The target is a LuxR family transcriptional regulator from Rhodococcus: MTTASLDHLRPPQIHAVPGQAHPMARGLRRPHLSPREIEVLLHWLRCDSKNEVAAGLFLSIGTVNTHLARIRTKYRDVGRSAPTKAALVARAVQDGLIELHEL

The starting binder was a 120-residue nanobody: QVQLQESGGGLVQAGGSLRLSCAASGSSFRIFATGWYRQAPGKQRELLASITSSGYTNYADSVKDRFTISRDNAKNTVYLQINSLKPEDTAVYYCNSHRLRGRRSPDSYWGQGTQVTVSS

Co-folded model of the target and the binder:
Amino acid sequence: MTTASLDHLRPPQIHAVPGQAHPMARGLRRPHLSPREIEVLLHWLRCDSKNEVAAGLFLSIGTVNTHLARIRTKYRDVGRSAPTKAALVARAVQDGLIELHEL
Amino acid sequence: QVQLQESGGGLVQAGGSLRLSCAASGSSFRIFATGWYRQAPGKQRELLASITSSGYTNYADSVKDRFTISRDNAKNTVYLQINSLKPEDTAVYYCNSHRLRGRRSPDSYWGQGTQVTVSS
Repeated sequence: MTTASLDHLRPPQIHAVPGQAHPMARGLRRPHLSPREIEVLLHWLRCDSKNEVAAGLFLSIGTVNTHLARIRTKYRDVGRSAPTKAALVARAVQDGLIELHEL
Repeated sequence: QVQLQESGGGLVQAGGSLRLSCAASGSSFRIFATGWYRQAPGKQRELLASITSSGYTNYADSVKDRFTISRDNAKNTVYLQINSLKPEDTAVYYCNSHRLRGRRSPDSYWGQGTQVTVSS
């Protein structure tokens, strides 16, 4: 399926004005995660320890911790605080960053 | 299921340069991170440089001024440019790539190695 053919598959805007965000885009507020942050997040969600994340990405554990702290701050800043790993799993699934069968 | 092939080694005079390649083939280029190592005879394998799928790089202090790691996603290849070569750089150079799958620890794949020999 080409990207050009998908525009007309979107539901019609019932009450939106021209130039406003699509109704589906007004759902959950999404943090702006960098590619590196997404990389660390997804690895963290699939590992049992931060040591495994660090080893897998050739990073120090301190660097892993720094990235995870920044990710949590970004989620908090959009009103979707994720203080635990379980909360991060929920946020990543909600945002389409990972599917449950991948965990 | 992922196969790694190193190339680009050879005999070079001190002060010379080589570009090593680590080409990945198999099920897909879903490699999360790749590291370049070297091992001289009788010595432990040492990590020289690494790159993640996002392009984040790290270098060992001993080589950070002379070596550069890079990647080409279209070719599924990670490169190590090794400049200002010294006889002590003589070793077999290996790439090691990590692939995430499921809920298991990352799969780790090694290439067969490429010999770099630096003459004085």

The site was largely helical, with a loop carrying the target's F58. In sequential numbering, the nanobody's A33, Y37, L47, S50 and H98 gathered around that ring. In CDR2, T52, S53 and S54 hydrogen-bonded to target E39, while CDR3 reached toward target H43, R46 and L103. All structures and effects on binding here are computational judgments from predicted complexes, not measurements.

Trial 1 made T34I+S53D. T34 in CDR1 had grazed target F58, and S53 had bonded to target E39 through both backbone and side chain. Relative to the starting baseline, the pair weakened the predicted association, and no reliable pose emerged. Aspartate beside glutamate suggests repulsion, though either mutation could have been responsible.

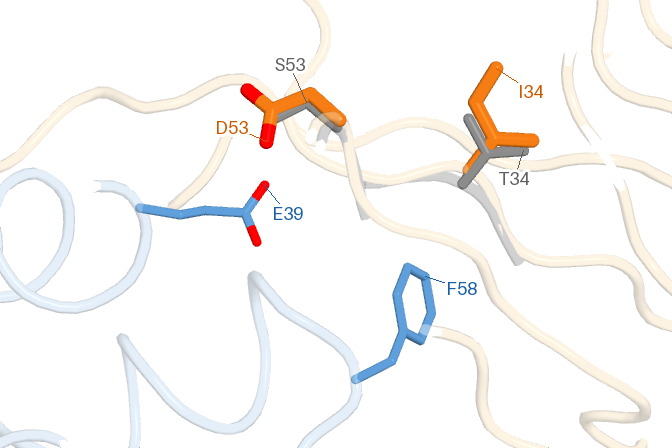
T34I+S53D overlaid on the earlier pose near target E39 and F58, with old side chains gray, new ones orange and target residues blue. In every panel, a dashed line is a polar contact in that particular model; the text goes by what most predictions agree on, which may be fewer bonds.

Trial 2 tried N58D, at a CDR2 residue that brushed target F58 and L59. Modelled binding was weaker than the baseline's, and the nanobody could not be placed with confidence. A charge may be costly beside these hydrophobic residues.

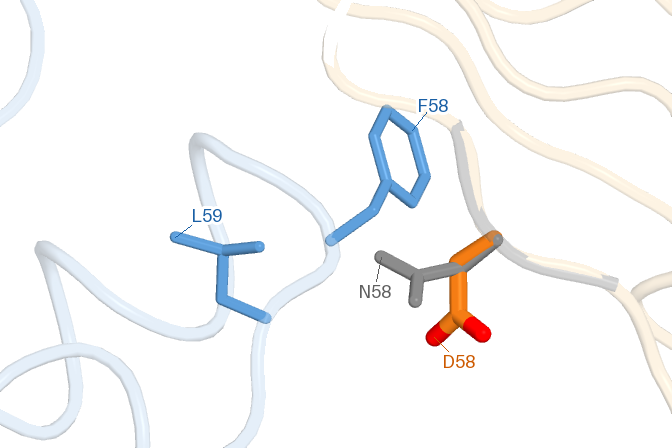
N58D overlaid on the earlier pose, beside target F58 and L59.

Trial 3 made T34M, replacing the threonine at the fringe of target F58. Predicted affinity moved downward, leaving no convincing pose. Both larger replacements had now appeared in weaker variants, so room may be limited here.

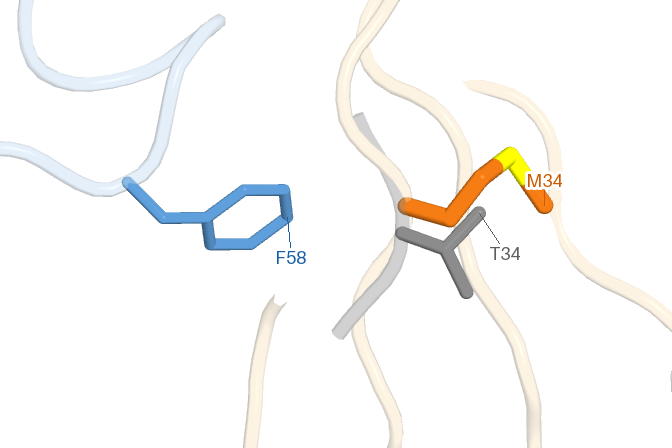
T34M near target F58.

Trial 4, S54V, replaced a serine that lay against target P35 and bonded to target E39. The mutation disfavored computed binding, and the docking became uncertain. Valine lacks a hydroxyl, so it probably deprived the carboxylate of a partner while crowding it.

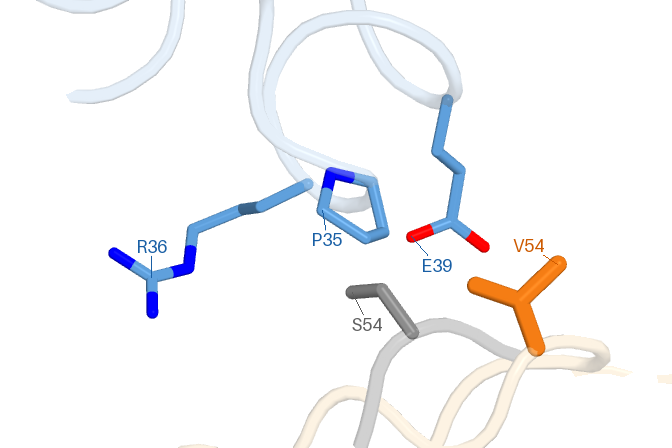
S54V with target P35, R36 and E39.

Trial 5 combined F32V+R101L. F32 in CDR1 had rested on target H43 and L57, while R101 in CDR3 skimmed target R46. The predicted association was essentially unaltered, and the baseline stayed. V32 kept only the H43 contact, and L101 remained peripheral. Apparently neither the ring nor that charge was indispensable, unless their effects cancelled.

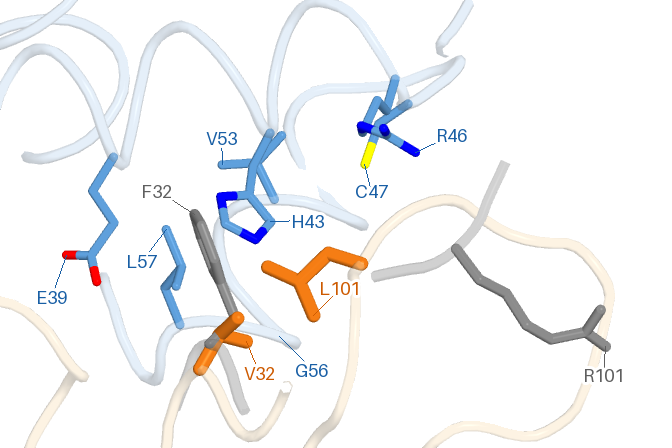
F32V+R101L among target residues including H43, R46 and L57.

Trial 6 made F32R, again replacing the ring on target H43 and L57. This variant was expected to bind more weakly than the baseline, and it had no dependable pose. Given the tolerance for valine, the position seems to need hydrophobic character more than size.

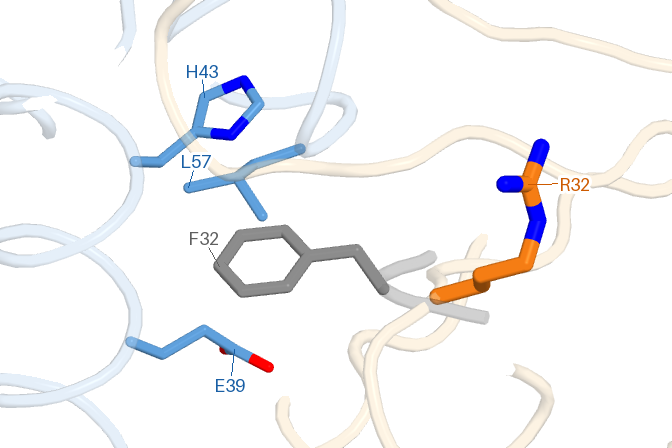
F32R overlaid on the earlier pose, with target E39, H43 and L57.

Trial 7 introduced P106R in CDR3, where proline had made no lasting target contact. Predicted affinity rose sharply, and this became the baseline. R106 bonded to the backbone of target E52 and lay against target G56. Nearby, the binder's R104 gained a salt bridge to target D48 and a bond to the backbone of target L45, while R103 lost its bond to target L103. Replacing proline probably both supplied a long hydrogen-bond donor and freed the loop to settle differently.

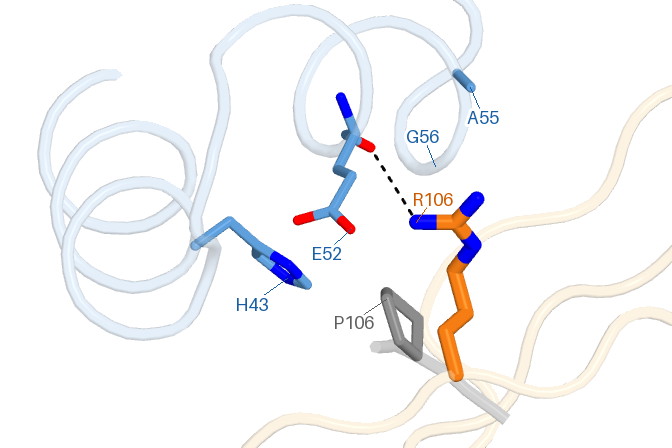
P106R with target H43, E52, A55 and G56.

Trial 8 applied N58D to this baseline, where the asparagine still brushed target F58 and L59. It strongly disfavored modelled binding. D58 retained only a glancing contact with F58, a change too small to explain the loss. With the same direction in two backgrounds, the cost of partly burying a carboxylate is a plausible cause.

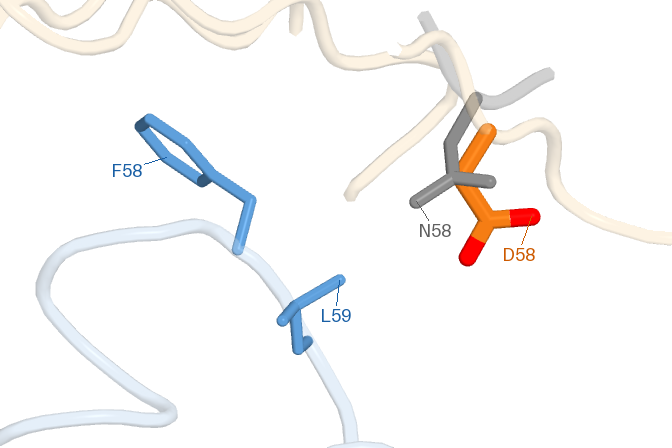
N58D beside target F58 and L59.

Trial 9 made G102Y+R104Y. G102 had grazed target R46, while R104 leaned on that residue, bonded to the backbone of target L45 and C47, and paired with target D48, albeit near target K85. The predicted association weakened greatly. Y102 met target E102, but Y104 hardly reached R46 or D48, and the binder's R106 lost its bond to target E52. Losing the salt bridge is the likeliest explanation, although removing a flexible glycine may also have mattered.

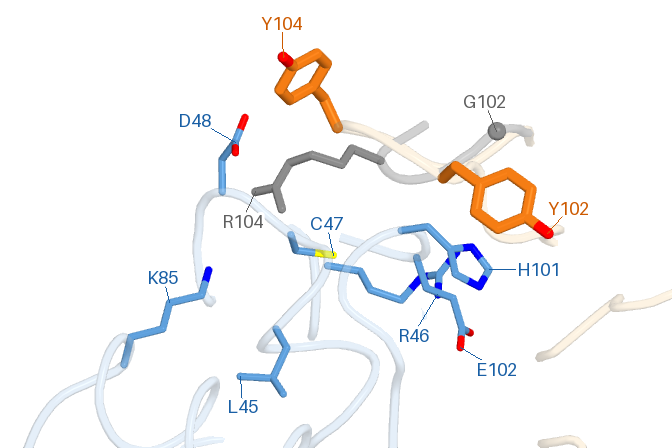
G102Y+R104Y with target residues including R46, D48 and E102.

Trial 10 combined S53Y+L100E. S53 had bonded to target E39, and L100 in CDR3 lightly touched target H43 and R46. Computed binding was far weaker than the baseline's, with no trustworthy pose. Either a bulky ring beside E39 or the new negative charge could account for that.

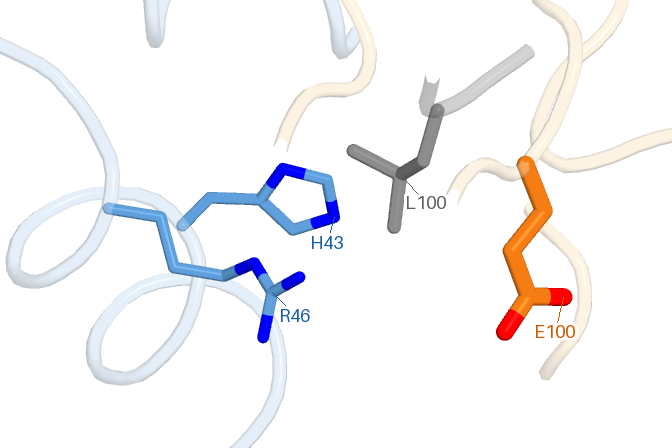
L100E overlaid on the earlier pose, near target H43 and R46.

Trial 11 made T52I+N96L. T52 had both touched and hydrogen-bonded to target E39, while N96 in CDR3 just reached target F58. Predicted affinity fell steeply. I52 contacted target E39 and L57, and L96 settled against F58, but the pose shifted, and the binder's H98 switched its bond from the backbone of target G56 to that of A55. The added packing may not have repaid the lost threonine hydroxyl, though neither mutation was tested alone.

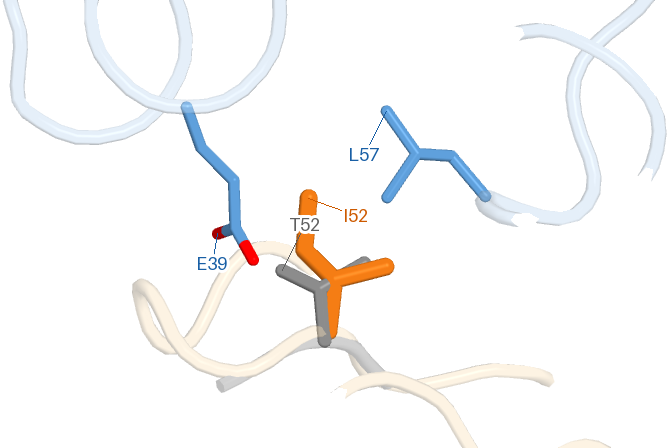
T52I near target E39 and L57, with the old binder overlaid on the new pose.

Trial 12, H98K, replaced a histidine that lay on target G56 and F58 and bonded to the G56 backbone. It was roughly neutral for predicted binding and was not carried forward. K98 kept the packing without the bond. Elsewhere the binder's N96 gained contact with F58 and R106 bonded to target H43, while S53 lost a bond to target E39, so gains and losses may have balanced.

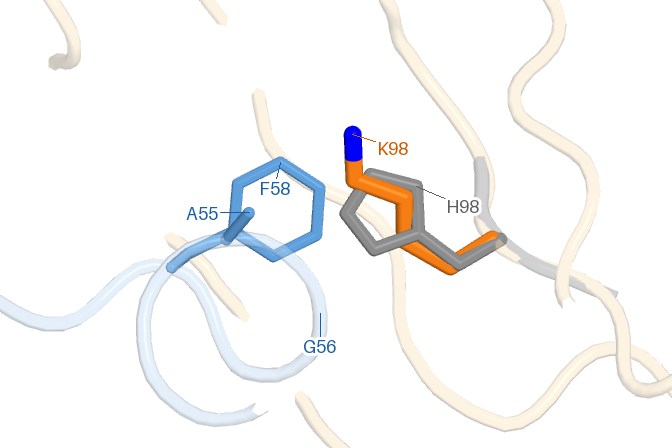
H98K near target A55, G56 and F58, with the old binder overlaid on the new pose.

Trial 13 made Y56I in CDR2, where tyrosine had rested on target R36. The mutation strengthened the modelled association and joined the baseline. I56 touched target L59 as well as R36. The binder's A33 and T52 gained contact with target L57, and S50 bonded to the backbone of target F58. A compact aliphatic side chain seems to have let this face seat more closely.

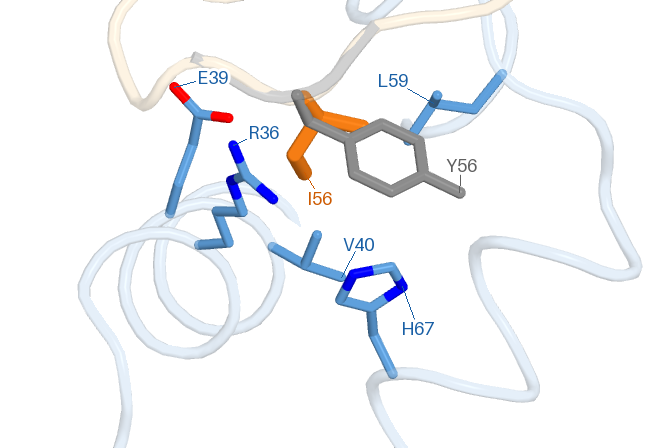
Y56I near target R36, L59 and H67, with the old binder overlaid on the new pose.

Trial 14 combined S50G+S53R. S50 had touched target F58 and bonded to its backbone, and S53 held target E39 through backbone and side chain. Binding was predicted to be stronger, and both mutations entered the baseline. G50 scarcely met F58, and R53 kept only the backbone bond, with no salt bridge. However, the binder's N58 now bonded to the F58 backbone, and both it and T52 reached target L59. Glycine may have made room, and arginine may suit the nearby negative charge, but their shares cannot be separated.

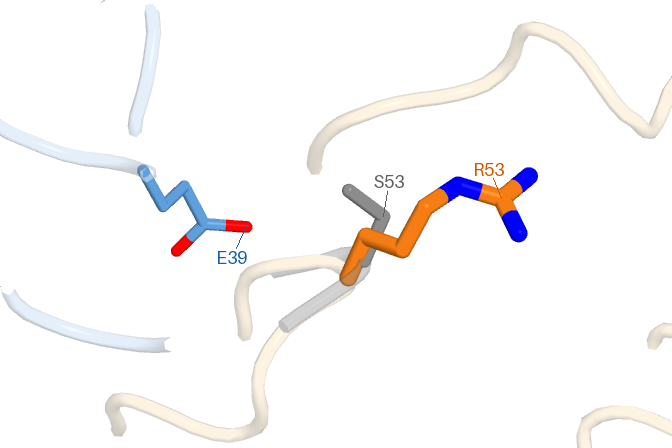
S53R beside target E39.

Trial 15 tried I56F, replacing an isoleucine lodged against target R36, L59 and H67. Computed affinity dropped markedly. F56 kept those neighbors and added target T63, but T52 lost target L59, and S54 traded target R36 for P35. Since isoleucine also outperformed tyrosine, an aromatic ring here probably pushes the rest of CDR2 out of position.

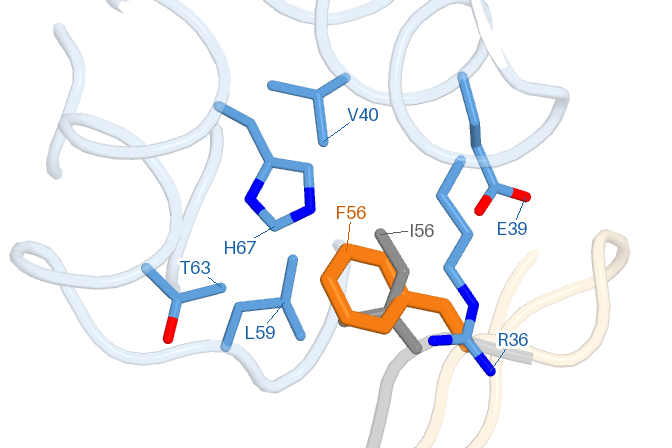
I56F with target residues including R36, L59, T63 and H67.

Trial 16 made H98Y, at the histidine that still touched target F58 and G56 and bonded to the latter's backbone. It heavily disfavored predicted binding. Y98 kept the packing but lost the bond, and the binder's F32 came away from target G56 and L57. Lysine had given up the same bond at no evident cost in an earlier background, so tyrosine's bulk is the more likely problem.

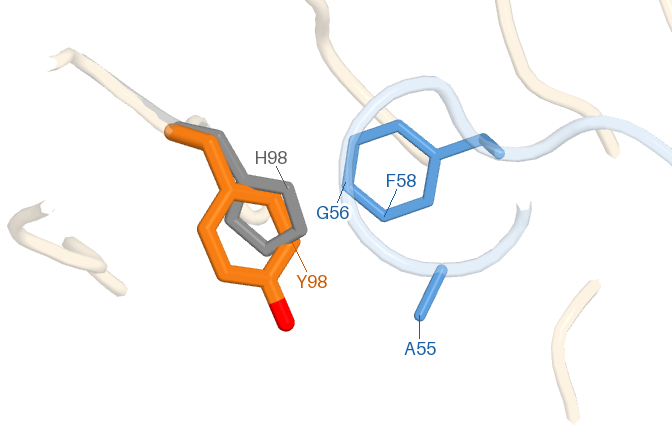
H98Y near target A55, G56 and F58, with the old binder overlaid on the new pose.

The best design came from trial 14 and carried S50G+S53R+Y56I+P106R, with a confidently modelled interface and far better predicted binding than the start: QVQLQESGGGLVQAGGSLRLSCAASGSSFRIFATGWYRQAPGKQRELLAGITRSGITNYADSVKDRFTISRDNAKNTVYLQINSLKPEDTAVYYCNSHRLRGRRSRDSYWGQGTQVTVSS

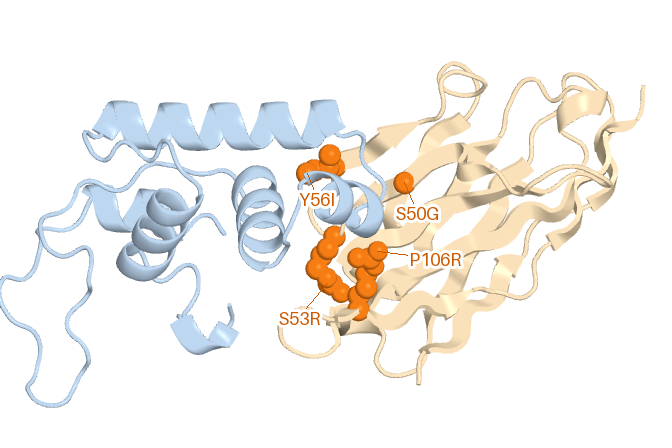
The final complex, with the target pale blue, the binder pale orange and side chains that differ from the start as orange spheres.

The predictions favor a binder that surrounds target F58, here with A33, Y37, L47, N96 and H98, and offers target E39 small hydroxyl side chains at 52 and 54 along with backbone hydrogen bonds. They prefer a compact aliphatic residue at binder position 56, a neutral amide at 58 and a hydrophobic residue at 32, and they favor glycine at 50 with arginine at 53 as a pair. In CDR3 they favor arginine at 106, against target G56, and probably at 104, where it pairs with target D48.

They argue against aromatic bulk at binder position 56, tyrosine at 98, larger residues at 34 and arginine at 32. Every variant that added an acidic residue was also predicted to bind less well, although only at position 58 was that change tested alone.